# Reading a nanobody interface with a bacterial L,D-transpeptidase domain

The starting design was a 117-residue nanobody, modelled against a bacterial L,D-TPase catalytic domain-containing protein. All structures and binding effects described here were computed rather than measured.

Target sequence: MDLIVKRVGDGWQASYGGKVWRAAVGRSGIQAEKTEGDGVSPIGCWPILRVLYRADKLAAPPVSVFETARIEPNDGWCDAPDHPDYNRPVSLPFEASHEEMWREDDVYDIVVVLGHNHDPIVPGAGSAIFLHVASEGYGPTAGCAALTREDLLEFLAMARPGTRLCFQGED

Starting nanobody: EVQLVESGGGLVQPGRSLTLSCAASGFTLSDAILGWYRQAPGKQRELVAAIYREFINYADSVKGRFTISRDNAKNSIYLQMNSLRPEDTALYYCAAITLKGNVKGYWGQGTQVTVSS

Predicted starting complex, target first:
């Protein structure tokens, strides 16, 4: 059983185990072709690799069967397509383009790492495609899926080993 | 005030069974996300079992040997541990996440399980 993310009406929904939640996806929607920076949520089923969380913002770790680790202030994620660490966690300060995982806002309070462009990593095919906490108003992401903190915690508690996130195209 | 209090730990021989209990107060279990975690010396804390409504998950290392359950009338969570092995030796914690209103998380203080010949 997989978490299915798809368009419903003029919005987005995620479903798992008989539950349906409102979702956000990349600003360019769910598409088959993805390149770095294009705002696309890539069609396909991507395994859940591990869960990261802000231990300073959550009194207990998310309850899930997946490997769970804390986000630290010096955690980054390389998004430079021509760097050998492309689409991998890195330590800050870092010499190339990267995300900072310790954000000022709440969207990385919980981050589910997905196996998109992971093994093997293809330069430029996309990086940092996660499932994370939605911004207020479900604003579009740069390619990630997003749920509210409550809905994400609920999903993780329901999710069985081997669950994938599937961005489902129309038809 | 929310509290989780574990009990039922102890020293047992390999192959034997224990039941851990977790008494909850200050919140109602029925819609909470509930779990048992364990932490062995020198290792990270790991999920053993989780229950949320009808959804039950187990770590692979305990499947078929451990059973999580809850009793909403007693506001309690249980972990039945059968066929215990030395590698099950750990401090066992009950955890709860409540979702209504503001999301909040709670831990118990833990109960020690030692499996030794």
């Amino acid at each position: 059983m997989d978490l299915i993310v798809k368009r419903v009406g003029d919005g987005w929904q995620a479903s798992y185990g008989g539950k349906v939640w409102r979702a956000a996806v990349g600003r360019s929607g769910i598409q088959a072709e993805k390149t770095e920076g294009d705002g696309v949520s890539p069609i396909g089923c991507w395994p859940i690799l591990r869960v990261l969380y802000r231990a300073d913002k959550l009194a207990a770790p998310p309850v899930s069967v997946f490997e769970t680790a804390r986000i630290e202030p010096n955690d980054g994620w390389c998004d430079a397509p021509d760097h050998p660490d492309y689409n991998r966690p890195v330590s800050l300060p870092f010499e190339a383009s990267h995300e900072e995982m310790w954000r000022e806002d709440d969207v990385y309070d919980i981050v589910v790492v997905l196996g998109h462009n992971h093994d093997p990593i293809v330069p430029g095919a996309g990086s940092a495609i996660f499932l994370h906490v939605a911004s207020e108003g479900y604003g579009p992401t740069a390619g990630c899926a997003a749920l509210t903190r409550e809905d994400l915690l609920e999903f993780l508690a329901m999710a069985r080993p081997g669950t994938r996130l599937c961005f489902q195209g129309e038809d | 005030e929310v509290q989780l209090v574990e009990s039922g730990g102890g020293l047992v021989q390999p192959g034997r069974s224990l039941t851990l209990s977790c008494a909850a107060s200050g919140f109602t279990l029925s819609d909470a996300i509930l779990g048992w975690y364990r932490q062995a010396p020198g290792k990270q804390r790991e999920l053993v079992a989780a229950i949320y409504r009808e959804f039950i998950n187990y770590a692979d290392s305990v499947k078929g040997r451990f059973t999580i359950s809850r009793d909403n009338a007693k506001n309690s969570i249980y972990l039945q541990m059968n066929s215990l092995r030395p590698e099950d030796t750990a401090l066992y914690y009950c955890a709860a996440i409540t979702l209504k209103g503001n999301v909040k998380g709670y831990w118990g203080q833990g109960t020690q399980v030692t499996v030794s010949s």

Numbering is sequential along each chain, with no antibody scheme applied. The nanobody sat across a target helix, bearing R149, E150, L153, E154, A157 and M158, and the loops beside it. Binder I33 in CDR1 and I97 in CDR3 both bridged target V63, in a loop, and L153, in the helix. Binder L99 and V103, also in CDR3, lay along the helix.

In CDR2, binder Y52 hydrogen-bonded to target E154, F55 rested on target G17 and M158, and I56 and N57 bonded to the loop following the helix. Binder framework residues Y37, L47 and W107 met the target loop from A59 to S64.

Each mutant was made from, and compared with, the best design so far, called the template.

## I33F

Following I33F, the target was predicted to be bound far worse than by the template. Binder I33 had nestled against target V63, L153 and A157, whereas the mutant could not be placed reliably on the target. Phenylalanine is also hydrophobic, but its rigid ring was probably too large for this space. I33 was retained.

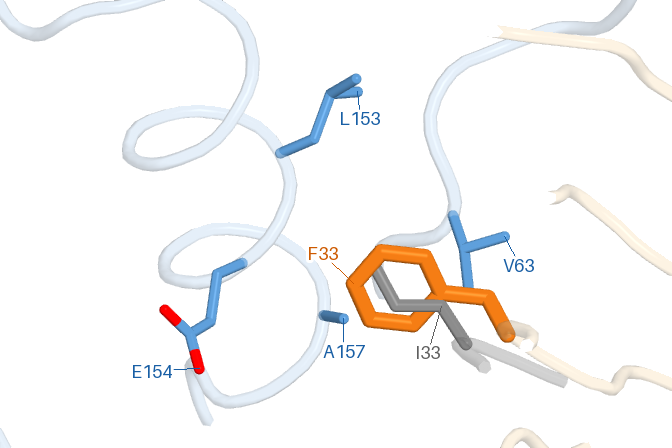
I33F beside target V63, L153, E154 and A157, with the old side chain in gray, the new one in orange and target residues in blue. Here and below, any dashes link polar atoms that lie close in one sampled model; the text counts only contacts that most of the models share.

## I33V

With I33V, the nanobody was expected to bind much more weakly. Valine, one carbon smaller, still touched target V63 and A157 but no longer reached L153. Binder L99 also lost target E150, binder V103 lost target R149, and binder W107 lost its hydrogen bond to the target A59 backbone. Together with I33F, this suggested a site closely matched to isoleucine, which stayed.

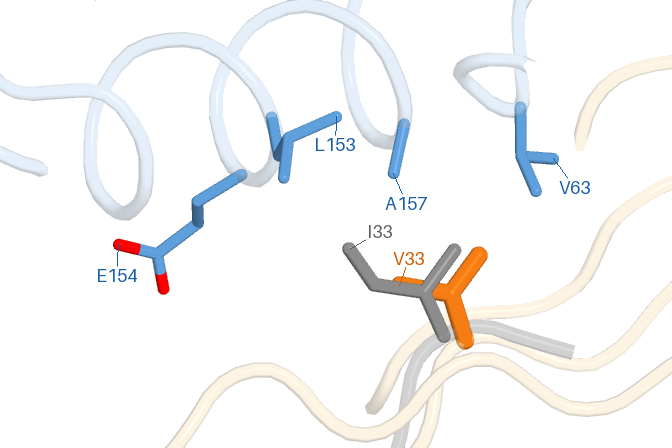
I33V with target V63, L153, E154 and A157.

## F55M

The F55M mutant underperformed the template in predicted binding. The binder's ring had spanned target G17 and M158; methionine kept M158 but exchanged G17 for R160. The bond from binder W107 to target A59 also disappeared. A flat ring may have covered this surface better than a flexible chain, and F55 was kept.

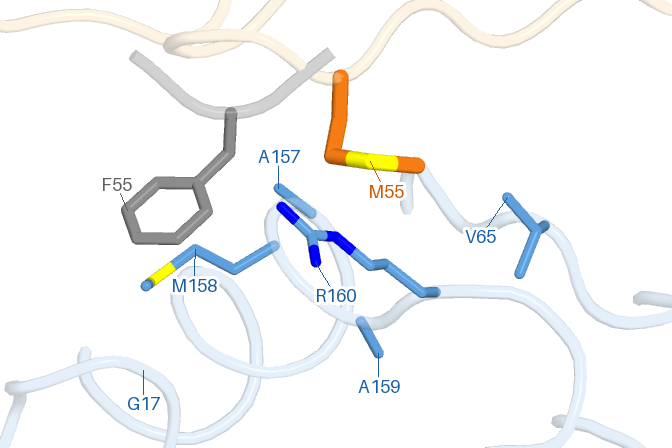
F55M among target G17, V65 and A157 through R160.

## Y52M

On the prediction, I'd call Y52M a loss for binding. Methionine still lay against target E154 and M158, but gave up tyrosine's hydrogen bond to E154 and its packing with A157. Binder N57 also left target V65.

A new salt bridge from binder R53 to target E154, and contact between binder D60 and target P161, apparently did not compensate. Tyrosine, which was retained, probably suited this spot by offering both a packing surface and a hydroxyl for the carboxylate.

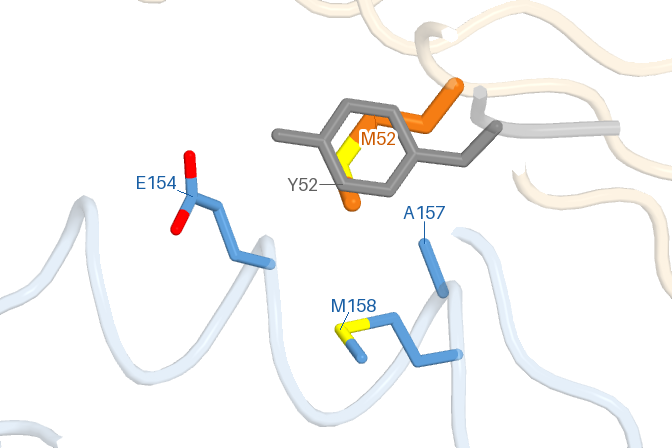
Y52M next to target E154, A157 and M158.

## D31T

After D31T, the nanobody was predicted to bind more tightly. Neither aspartate nor threonine at this CDR1 position made a lasting contact with the target. Elsewhere, binder K63 came near target R160, a pairing of positive charges that would ordinarily be unfavorable. The contacts therefore did not explain the gain. The D31T mutant became the template.

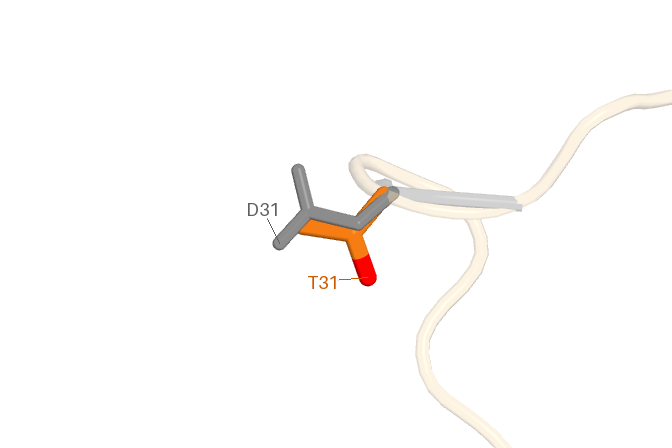
D31T, with no target residue near enough to be drawn.

## N57W+I97Y

With N57W+I97Y, the target was expected to be bound far less well than by the template. Binder W57 kept target V65 but lacked asparagine's hydrogen bond to the target A159 backbone. Binder Y97 kept target L153, left V63 for A60 and P61, and bonded to the A60 backbone. Binder L47 and F55 also lost target S64 and G17, respectively.

The larger side chains may have disturbed the fit, though their effects could not be separated. Neither was carried forward.

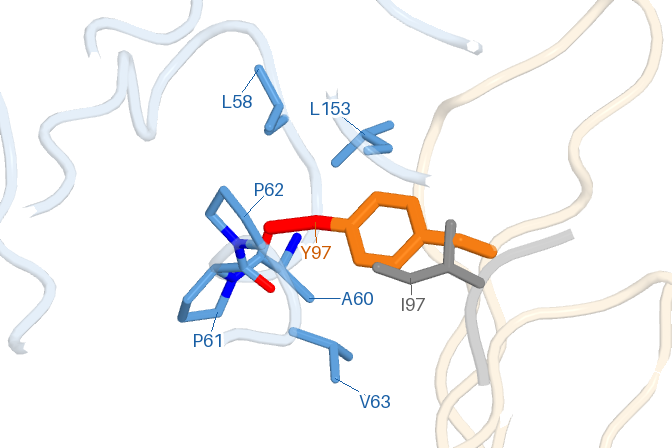
I97Y with target L58, A60, P61, P62, V63 and L153.

## T28S

Following T28S, the nanobody was modelled as binding about as strongly as before. Binder position 28 had no persistent target contact with either side chain, so removing a methyl group plausibly mattered little. The template was unchanged.

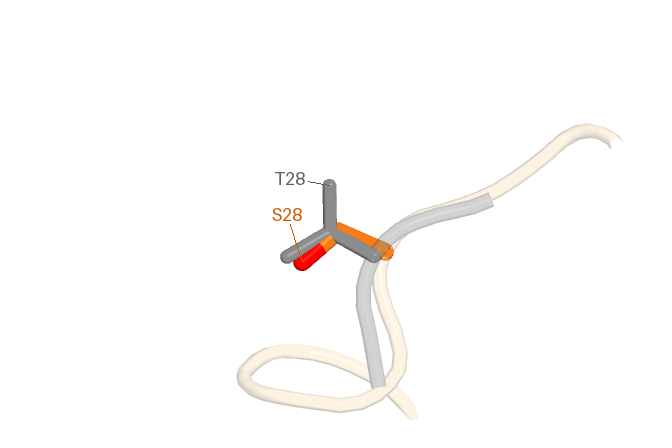
T28S, with no target residue within drawing range.

## Y52I+Y58S

Computed binding for Y52I+Y58S fell far below the template's. Binder I52 still touched target E154 but lost the hydrogen bond to it, along with packing on A157 and M158. Binder position 58 only grazed target V65 before and after. Binder R53 gained a salt bridge to target E154, while binder N57 and V103 lost target V65 and L153, respectively.

Y52M made the loss of Y52 a plausible contributor, but Y58S could not be cleared. Both mutations were dropped.

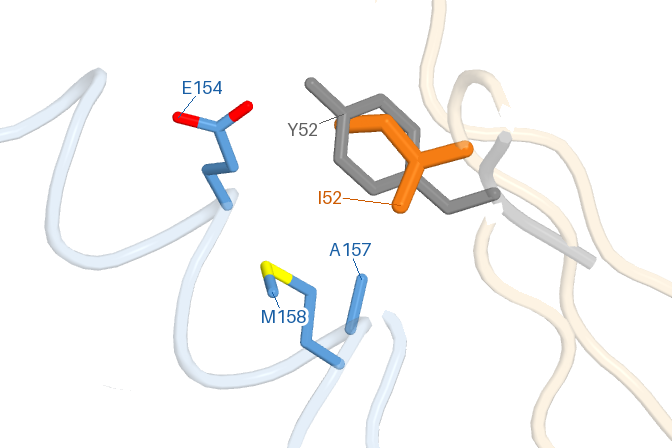
Y52I beside target E154, A157 and M158.

## N57W+V103K

I'd count N57W+V103K as a heavy loss for predicted binding. In the template, binder N57 bonded to the target A159 backbone, and binder V103 lay against target R149, E150 and L153. No dependable arrangement emerged for the mutant complex. Tryptophan may have crowded the loop, and lysine may have been ill suited beside target R149 and L153, despite the acidic E150. The template stood.

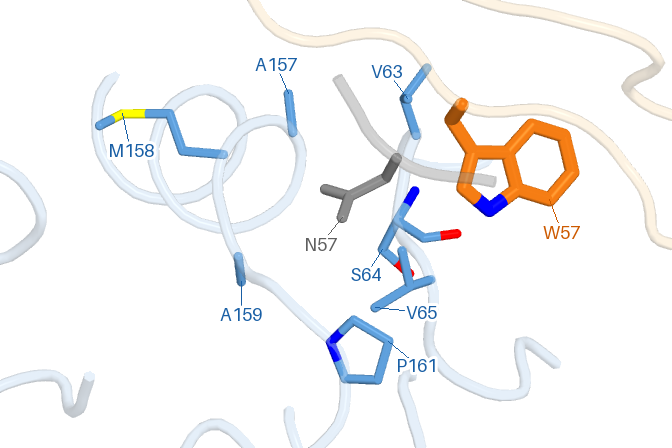
N57W near target V63 through V65, A157 through A159, and P161.

## I33G+I56F

After I33G+I56F, the nanobody was expected to bind far less tightly. It settled in a different pose, with binder G33 merely brushing target V122, and binder F56 skimming target P81, D82 and P123. Both the hydrophobic packing of binder I33 and the backbone bond from binder I56 to target R160 were gone.

Removing the side chain at position 33 probably hurt, given I33V, although I56F may have contributed. Neither was kept.

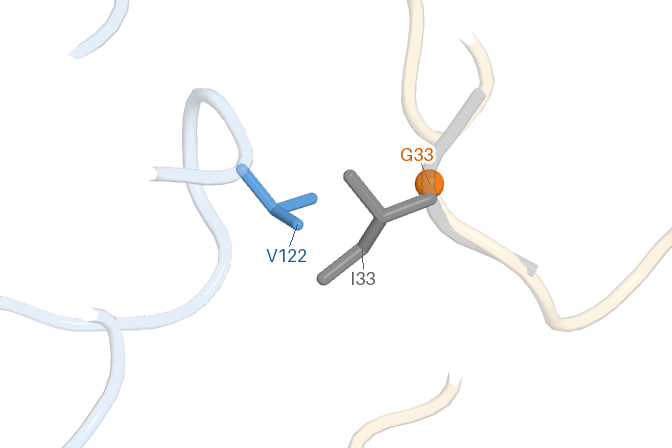
I33G near target V122, with the old binder laid onto the new pose.

## N57R+V103I

Following N57R+V103I, the target was predicted to be held far more poorly than by the template. Binder R57 preserved the contacts with target V65 and A159 and added a hydrogen bond to the M158 backbone. Binder I103 kept valine's partners.

Elsewhere, binder Y37 and A50 gained contacts with target P61 and V63, but binder I33, L47 and F55 lost target L153, S64 and G17, respectively. The added bulk may have shifted the nanobody, buying hydrogen bonds at the expense of packing. The pair was set aside.

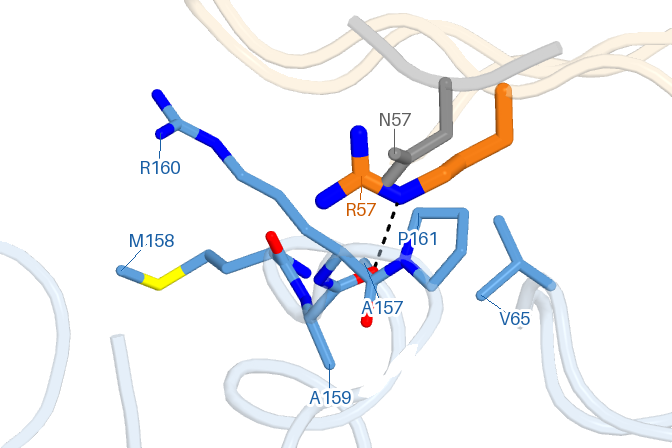
N57R with target V65 and A157 through P161.

## Y52H+L99K

With Y52H+L99K, the nanobody was computed to bind much more weakly. Binder Y52 had bonded to target E154, and binder L99 had covered target E150 and L153. The mutant's placement was too uncertain to assign contacts. Histidine may have lacked tyrosine's reach, while lysine would have brought a charge close to hydrophobic target L153. Neither mutation entered the template.

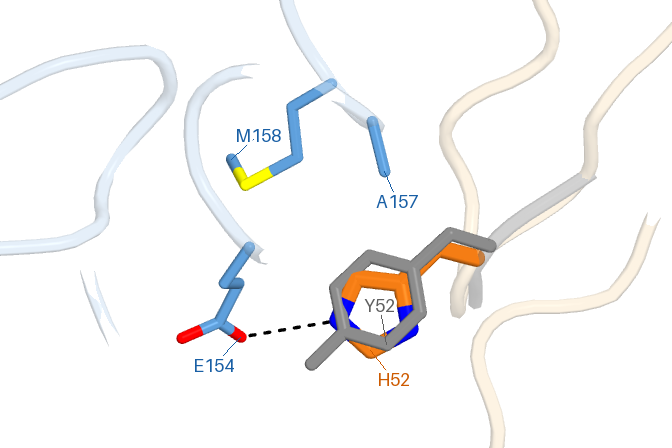
Y52H alongside target E154, A157 and M158.

## T28S+N102G

The T28S+N102G mutant outperformed the template in predicted binding. Binder position 28 stayed out of contact. Binder N102 had no stable partner, and its replacement only brushed target E150. Binder K63 moved away from target R160, while binder I97 and L99 lost target V63 and E150, respectively.

Since T28S alone had been neutral, N102G was the likelier cause, perhaps because glycine let CDR3 turn with less strain. The contacts offered no clear explanation. Both mutations joined D31T in the template.

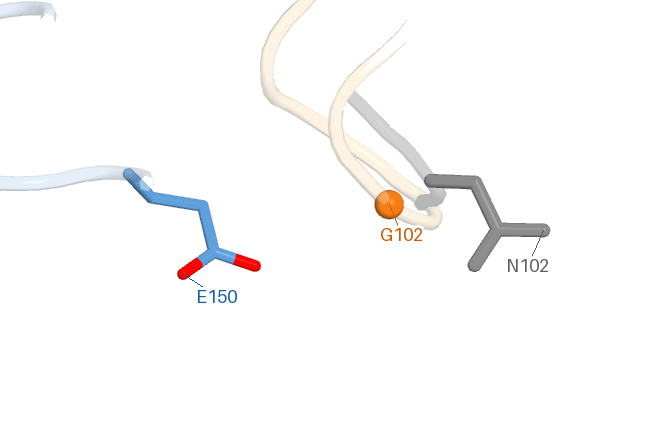
N102G near target E150.

## R53Y+T98V

I'd call R53Y+T98V a large setback for modelled binding. Replacing binder R53 removed a positive charge near target K19, but neither new side chain engaged the target steadily, nor had binder T98. Binder I33 lost target L153, and binder I56 and N57 lost their hydrogen bonds to target R160 and A159.

The mutations may have reshaped the binder loops, outweighing any relief of repulsion. Both were discarded.

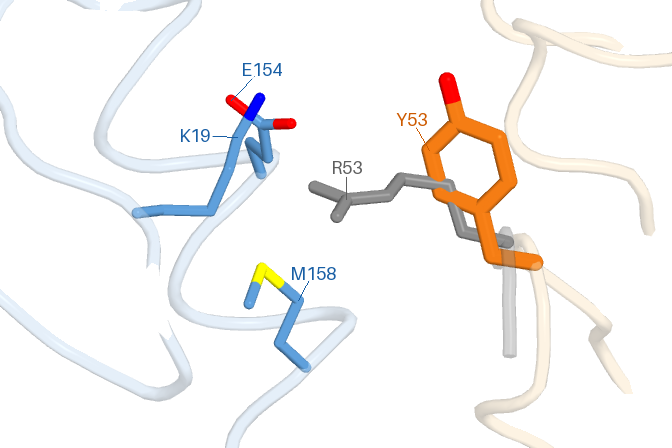
R53Y with target K19, E154 and M158.

## Y52I+G105F

Following Y52I+G105F, the nanobody was predicted to bind far less tightly. This time binder I52 kept tyrosine's packing partners, though again without the hydrogen bond to target E154. Binder F105 pressed against target A59 and A60, which glycine had scarcely reached, but binder W107 lost its bond to target A59 and its contact with P61.

The new ring may have displaced binder W107, adding to the likely cost of losing Y52. The template was retained.

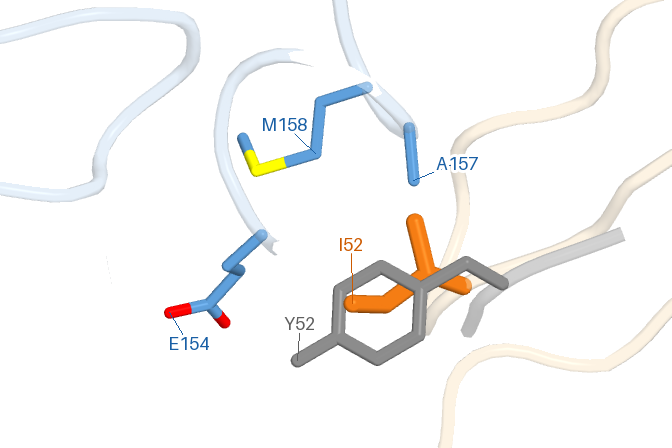
Y52I shown with target E154, A157 and M158.

## L29V

With L29V, the target was expected to be bound better than by the template. Neither side chain contacted the target consistently, but binder I97 regained its packing against target V63. The smaller residue may have adjusted how CDR1 sat against the rest of the nanobody, improving the fit indirectly. L29V was carried forward.

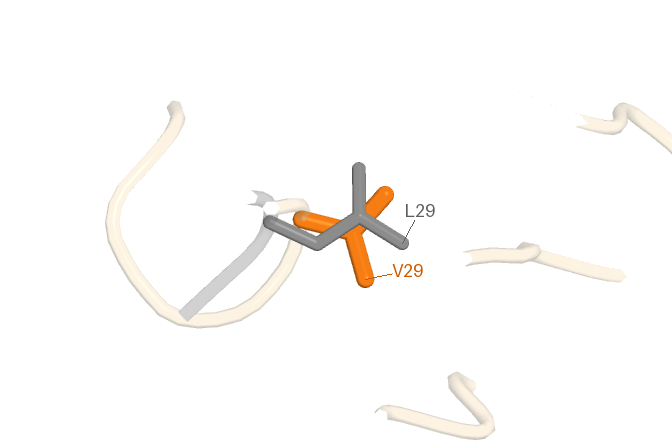
L29V, with no target residue close enough to appear.

## A50I

After A50I, the nanobody was predicted to bind about as strongly as before. Binder A50 had only grazed target V63, whereas isoleucine packed against V63, S64 and A157. Binder N57 also gained a bond to the target M158 backbone. However, binder L47 moved from target V63 and S64 to V65, and binder I56 lost its bond to target R160. Gains and losses seemingly cancelled, and A50 stayed.

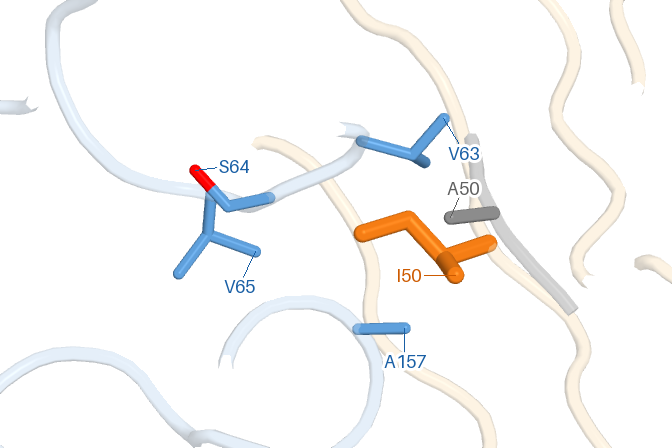
A50I among target V63, S64, V65 and A157.

## The final design

The highest-ranked design carried T28S+L29V+D31T+N102G. Its predicted binding was far better than that of the starting design, and its interface was modelled with confidence.

Final nanobody: EVQLVESGGGLVQPGRSLTLSCAASGFSVSTAILGWYRQAPGKQRELVAAIYREFINYADSVKGRFTISRDNAKNSIYLQMNSLRPEDTALYYCAAITLKGGVKGYWGQGTQVTVSS

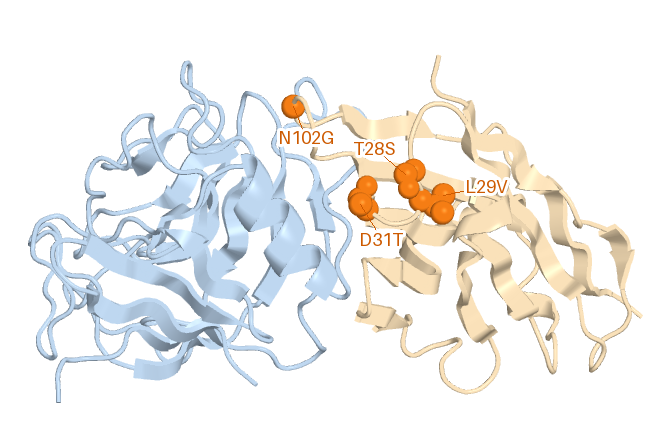
The whole final complex, with the target in pale blue, the binder in pale orange and side chains that differ from the start as orange spheres.

## What this target wanted from a binder

The predictions favored closely fitted aliphatic side chains over target V63, L153 and A157. Binder position 33 did best with isoleucine, supported by I97, L99 and V103. Along the helix, they favored tyrosine at binder position 52, for packing and a hydrogen bond to target E154, and phenylalanine over methionine at position 55, against target M158.

At the target loops, the preferred design kept compact binder N57 bonded to target A159 and R160, the binder I56 backbone bonded to R160, and binder Y37, L47 and W107 against the target stretch from A59 to S64.

The predictions argued against resizing binder I33 or replacing Y52. Extra bulk at binder positions 57, 97 or 105, lysine at 99 or 103, and R53Y+T98V also fared poorly, although that evidence came only from paired mutations. Added contacts did not ensure better predicted binding. The gains came with smaller side chains in CDR1 and CDR3, at positions that hardly met the target, while the main contact residues were left in place.